An arginine in a loop of the target, a peroxiredoxin from Pyrobaculum, marked the binding site, offering both a positive charge and a long aliphatic stem to pack against. A 77-residue minibinder faced this loop and the nearby helices with its own helices 2 and 4.

Target sequence: MAKVAVVVVSDDEKFDLALMFAYRSYINKRFSDLKVLFFGPSQRRLAKLEGENLKILSELVQAGVVDSACVRYAENWGLSEEITKRGVRLASFGERLAALLNDGYYTITF

Starting binder sequence: NALREVAELTKDSENRDFYEFFKGYAKGLGLGGMSDEEFARMFARIMKEQEGKSSDAVQRAINRALPAEAKAVKAAQ

Predicted complex (target, then binder):
Amino acid sequence: MAKVAVVVVSDDEKFDLALMFAYRSYINKRFSDLKVLFFGPSQRRLAKLEGENLKILSELVQAGVVDSACVRYAENWGLSEEITKRGVRLASFGERLAALLNDGYYTITF
Amino acid sequence: NALREVAELTKDSENRDFYEFFKGYAKGLGLGGMSDEEFARMFARIMKEQEGKSSDAVQRAINRALPAEAKAVKAAQ
Repeated sequence: MAKVAVVVVSDDEKFDLALMFAYRSYINKRFSDLKVLFFGPSQRRLAKLEGENLKILSELVQAGVVDSACVRYAENWGLSEEITKRGVRLASFGERLAALLNDGYYTITF
Repeated sequence: NALREVAELTKDSENRDFYEFFKGYAKGLGLGGMSDEEFARMFARIMKEQEGKSSDAVQRAINRALPAEAKAVKAAQ
């Protein structure tokens, strides 16, 4: 089974599709490992996430599925506190993605 | 004490980043009222348990431990 890294860039309805895809993939055990990374515009939506989507995010966080959000973008846009409050680690996107790719993950970008 | 232990641990930049994340996530779970010493004690215990393990293992440990603590605190109220 494949190892998959879901890269979420979009801050529109594709963000919601990415969360749903990750959640369903996790619950149905579609992959040998699953990671979600937030990069760029999606982090603005992540920082304000509430309701059902926040509930889904929290379940993925506690399951160890959520890898990180980009530290540089979060700092540049003042999002660090709201992102970490939601349980998402800040890290170098380039370093995290490279580590996953070097470990054989496929990427799916939303 | 725990505060000194965390001060020593966080000389390493990655551990400092984990500790800042740990405190931020705790605040989001309603644990912002815990004392600095209580945060330090919990973080130091996690780091000791994860000694020699990957950054992913540390992240997973934090993500499990803080929600469990928040639940325990709520149950004691």

At the start, binder F21 and Q59 both rested against this arginine, R89. Every structure and binding outcome below came from prediction, and nothing was measured. Each mutant was compared with the parent, the best design up to that point.

## Mutant 1: N63R

N63R ranked far lower than the parent. On binder helix 4, N63 had touched target V61 and hydrogen-bonded to its backbone. The mutant could not be placed reliably, perhaps because arginine was too long for so close an approach to the main chain.

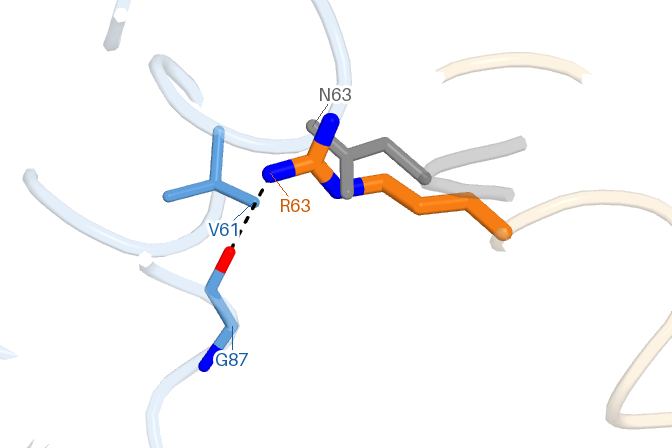
N63R beside target V61 and G87, with the old side chain in gray, the new one in orange and target residues in blue. In every panel, a dashed line is a polar contact in that particular model; the text follows the consensus of the predictions, so the two can differ.

## Mutant 2: F18M and N63S

Together, F18M and N63S also ranked far lower. F18, on helix 2, had only grazed target R89, and serine may have been too short to keep the hydrogen bond made by N63. With no dependable pose, neither mutation could be singled out.

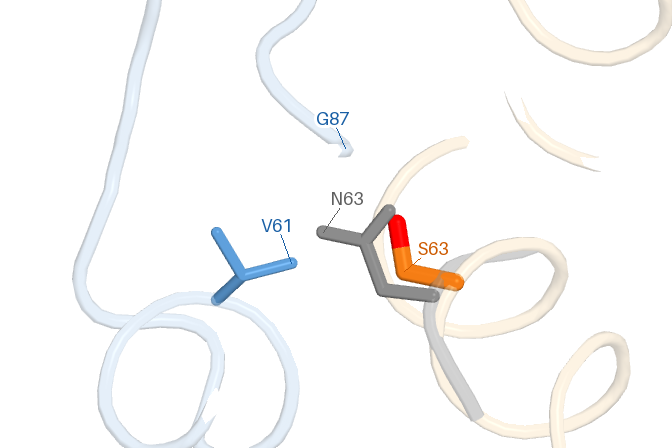
N63S laid onto the parent's pose, near target V61 and G87.

## Mutant 3: D56W

The D56W mutant ranked far below the parent. D56, on helix 4, had formed a salt bridge with target K35 while lying near the like-charged target D67. Tryptophan removed the charge and left the binding mode uncertain, suggesting that a bulky ring suited this charged patch poorly.

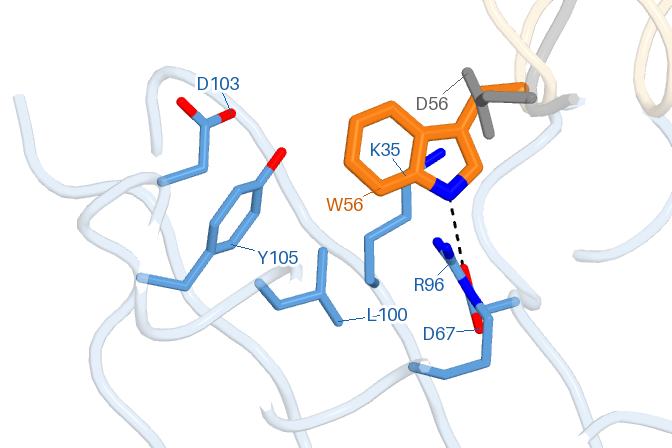
D56W among target residues including K35, D67 and R96.

## Mutant 4: Y25H and N63Q

Combining Y25H with N63Q lowered the rank. Y25, on helix 2, had packed against target V61, R86 and G87; histidine kept only G87 of these and added a backbone-to-backbone hydrogen bond with target T84. Q63 lost the hydrogen bond to target V61 and merely brushed V61 and G87. Either loss could have mattered.

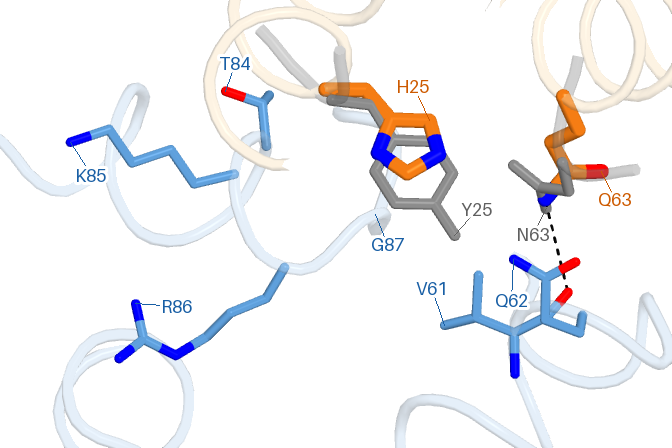
Y25H and N63Q with target V61, Q62 and T84 to G87.

## Mutant 5: Q59D and P67N

Q59D with P67N ranked far lower. These helix 4 positions had rested on target R89 and Q62, respectively. Aspartate might have been expected to pair with the arginine, but no reliable complex emerged. The shorter side chain or the loss of proline's rigid ring could have been responsible.

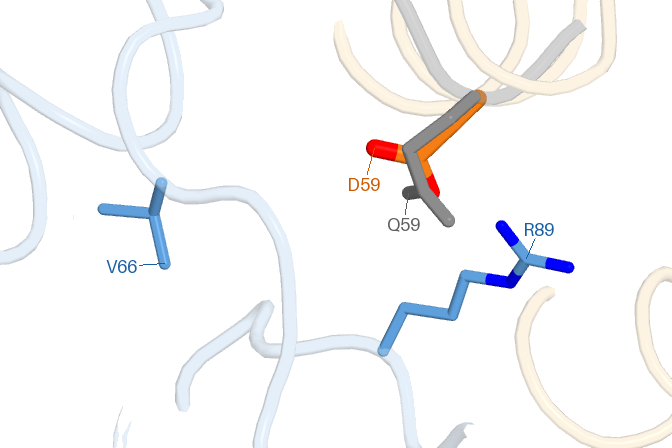
Q59D superimposed on the parent's pose, beside target V66 and R89.

## Mutant 6: D12N and F21W

D12N with F21W ranked far higher, and this mutant became the parent. On helix 2, W21 kept the packing of F21 against target T84, G87, V88 and R89 and added a hydrogen bond to the G87 backbone, for which tryptophan has a ring NH that phenylalanine lacks. Binder position 12, in a loop, made no lasting contact before or after, so W21 was the likelier cause, although it was not tested alone.

Nearby, binder Y25 gained a backbone hydrogen bond with target T84 and left R86. Binder K27 lost target E81 and K85, and binder D17 came near the like-charged target E75.

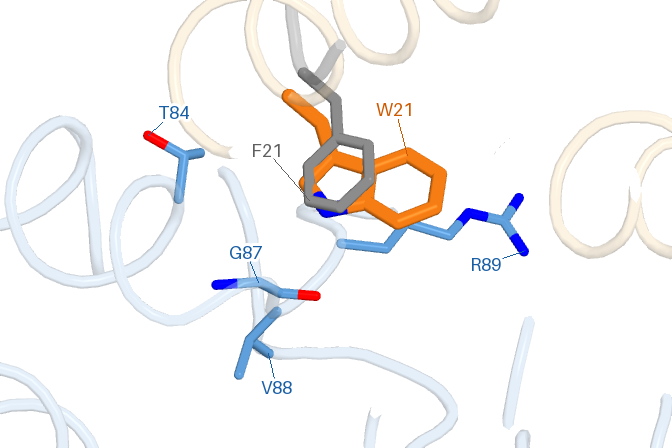
F21W against target T84, G87, V88 and R89.

## Mutant 7: E20K and G24A

A far lower rank followed E20K and G24A, both on helix 2. K20 lost a faint contact with target T84, while A24, like the glycine, skimmed target T84 and K85. The hydrogen bonds from binder W21 and Y25 to the target backbone disappeared, and new salt bridges from helix 4 did not compensate. The reversed charge or the added methyl may have shifted helix 2.

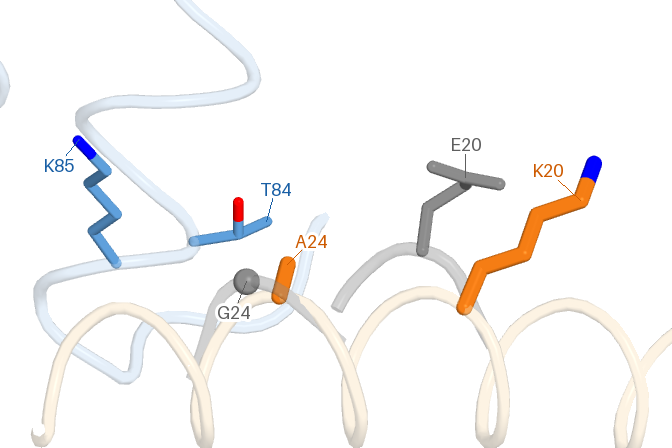
G24A and E20K near target T84 and K85.

## Mutant 8: D56F

D56F ranked far lower. In this parent, D56 formed a salt bridge with target R96 and still lay near target D67. Phenylalanine packed against target K35 and R96 instead, which apparently could not replace the charge pair, even with the repulsion from D67 gone.

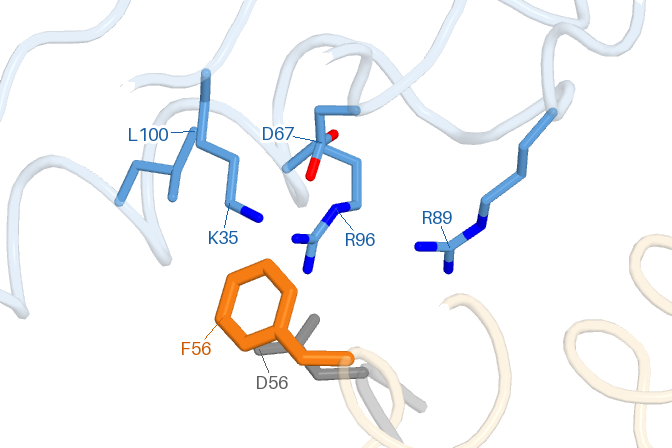
D56F with target residues including K35, D67 and R96.

## Mutant 9: Q59Y

With Q59Y, the design ranked far below the parent. Q59 had lain against target R89 and hydrogen-bonded to both R89 and the backbone of target D67. The mutant had no trustworthy pose; a rigid ring probably could not reproduce the bridging made by the flexible glutamine.

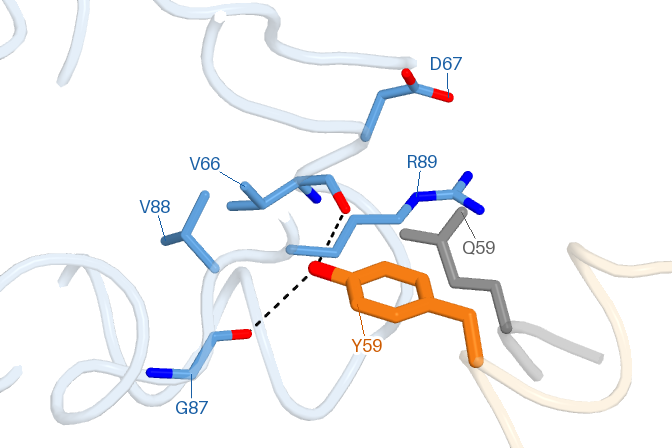
Q59Y beside target V66, D67 and G87 to R89.

## Mutant 10: G28Q and Q59N

The pair G28Q and Q59N likewise ranked far lower, and its placement was uncertain. Asparagine kept the amide but, one carbon shorter, may not have spanned target D67 and R89. Glutamine also added bulk on helix 2, where G28 had lightly touched target K85.

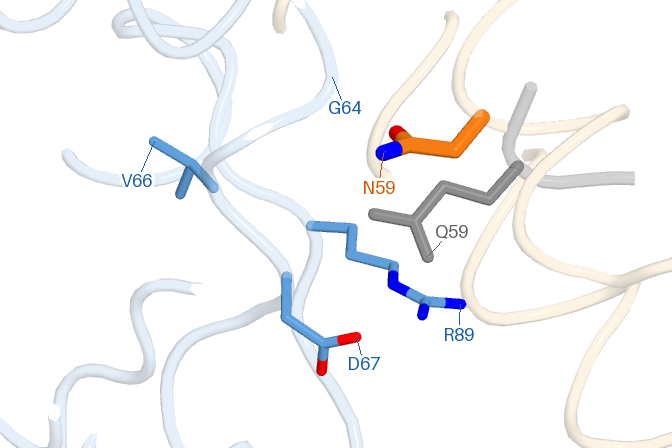
Q59N near target G64, V66, D67 and R89.

## Mutant 11: W21F and M34Q

W21F with M34Q dropped the rank sharply. F21 covered the same target residues as tryptophan but lacked the hydrogen bond to G87, and binder E14 and F18 lost their hold on target R89. Binder loop position 34 had no persistent contact in either form. Because N12 was retained, the result again pointed to W21, though an effect of M34Q could not be excluded.

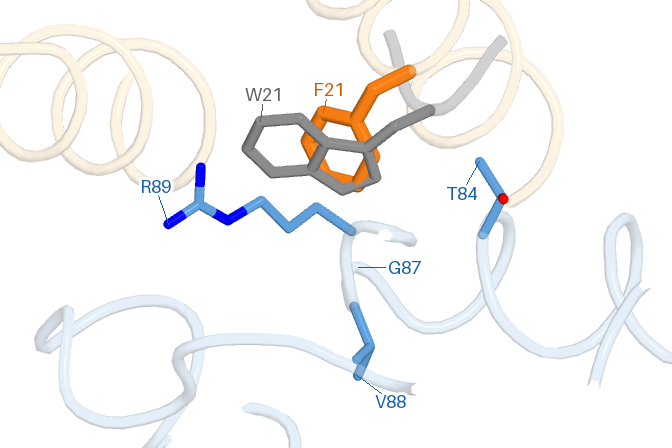
W21F against target T84, G87, V88 and R89.

## Mutant 12: N63R

N63R, now made in the W21 parent, again ranked far lower. Here N63 had hydrogen-bonded to the backbones of both target V61 and Q62. Arginine once more gave no well-defined complex, consistent with a need for a compact amide.

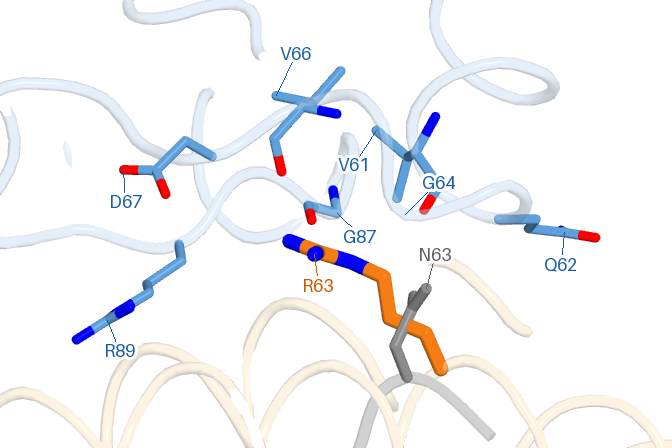
N63R laid onto the parent's pose, among target residues including V61, Q62 and R89.

## Mutant 13: F18D and S55N

The mutant carrying F18D and S55N ranked far lower. F18 had packed against target R89, while S55, on helix 4, had only skirted target R89 and R96. No pose was reliable. Losing the aromatic contact with the arginine was a plausible cause, but S55N may have contributed.

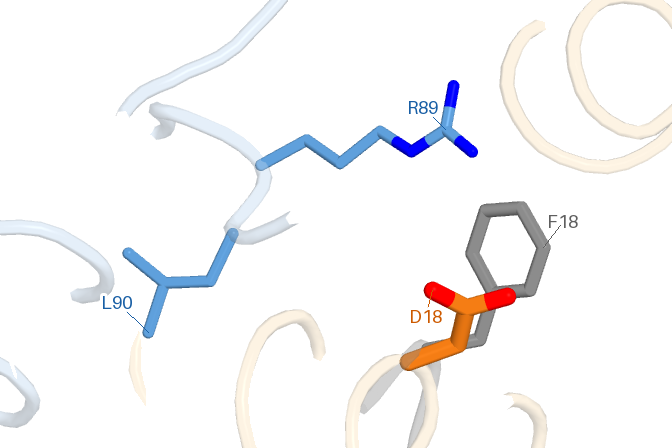
F18D superimposed on the parent's pose, near target R89 and L90.

## Mutant 14: R16F

R16F ranked far below the parent. On helix 2, R16 had just reached target E75, and phenylalanine found no stable partner. Binder D56 switched from target R96 to K35, and binder R60 approached the like-charged K35. The small local loss hardly explained the drop, which may have reflected this wider shift.

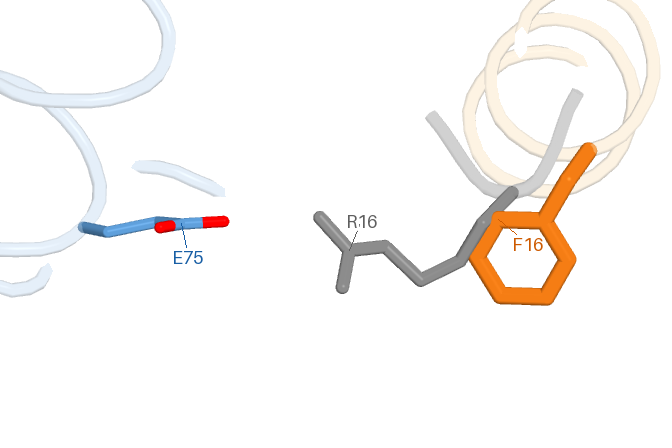
R16F beside target E75.

## Mutant 15: L3K and L29V

L3K together with L29V ranked far lower. Position 3, on helix 1, had no regular target contact either way, and V29, on helix 2, lost a marginal one with target Q62. Binder R60 again neared target K35, but the contacts did not account for so large a fall.

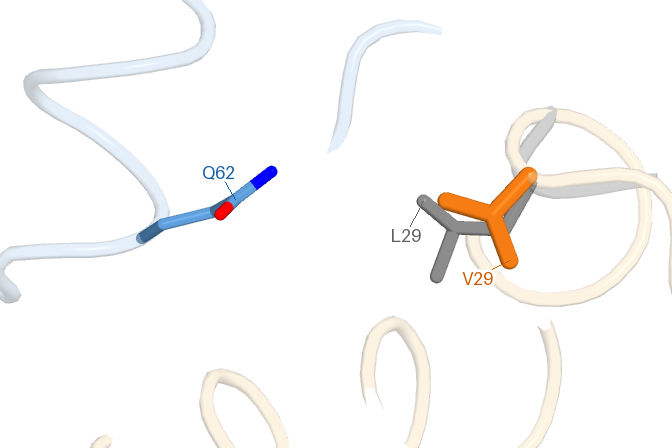
L29V near target Q62.

## Mutant 16: E20I

E20I ranked higher and was carried forward. Glutamate had grazed target T84; isoleucine lightly touched both T84 and L90, and binder R16, a helical turn away, gained a salt bridge with target E75. Removing the acid may have freed R16 for that pairing while placing a nonpolar group near the target leucine.

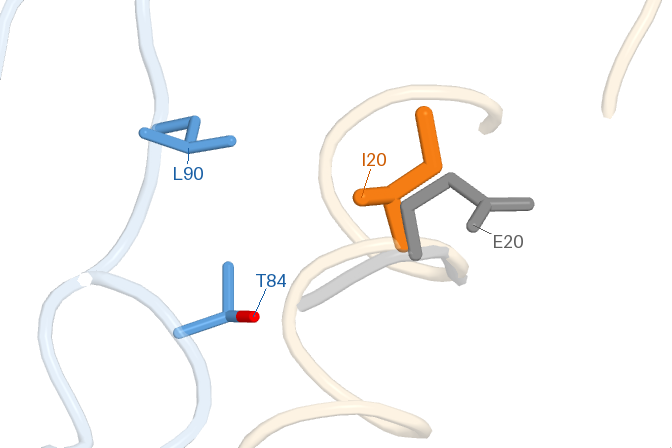
E20I beside target T84 and L90.

## Mutant 17: R16T and Y25D

Against the new parent, R16T with Y25D ranked far lower. Threonine could not keep the salt bridge to target E75, and aspartate put a charge where the Y25 ring had covered target V61 and G87. The binder could not be positioned with confidence, and the two effects were not separable.

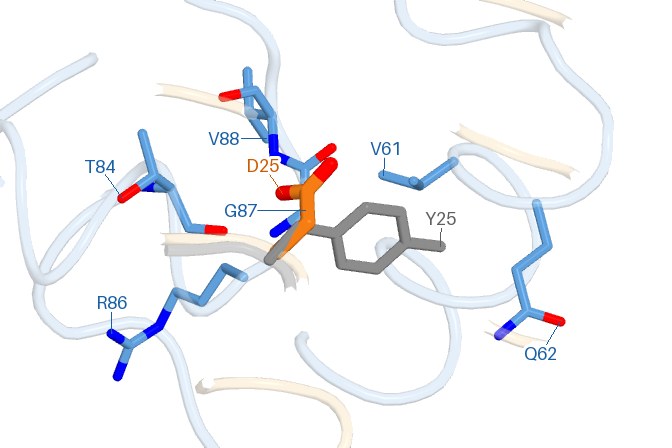
Y25D laid onto the parent's pose, among target residues including V61, T84 and G87.

## The final design

The best design was mutant 16, which carried D12N, E20I and F21W. It ranked far higher than the start and had a confidently predicted interface.

Final binder sequence: NALREVAELTKNSENRDFYIWFKGYAKGLGLGGMSDEEFARMFARIMKEQEGKSSDAVQRAINRALPAEAKAVKAAQ

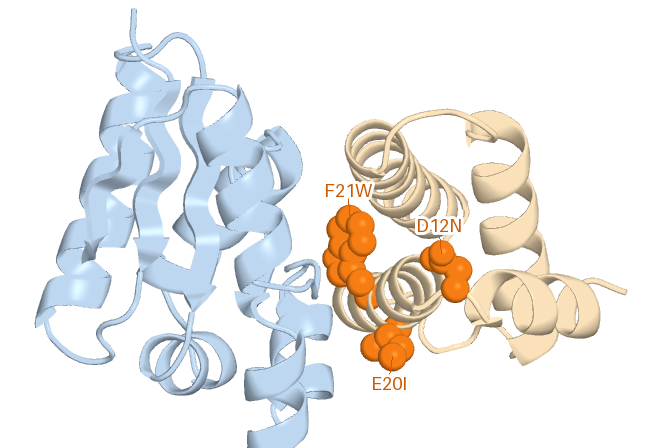
The final complex, with the target in pale blue, the binder in pale orange and side chains that differ from the start as orange spheres.

The predictions favored a binder that surrounded target R89 and hydrogen-bonded to the exposed backbone nearby. On helix 2, this meant tryptophan at 21, covering target T84 and G87 to R89 while bonding to G87, flanked by aromatic F18 on target R89 and Y25 on target V61 and G87. An acid at 14 paired with target R89, and arginine at 16 paired with target E75 once position 20 was isoleucine.

On helix 4, they favored polar side chains of particular lengths: aspartate at 56 for target R96, glutamine at 59 for target R89 and the V66 and D67 backbone, and asparagine at 63 for the target V61 and Q62 backbone, with binder P67 resting on Q62. The clearest changes to avoid were aromatic rings at 16, 56 or 59 and arginine at 63. Giving up the rings at 18 or 25, shortening Q59 or enlarging G24 or G28 was also disfavored, although these were tested only alongside other mutations.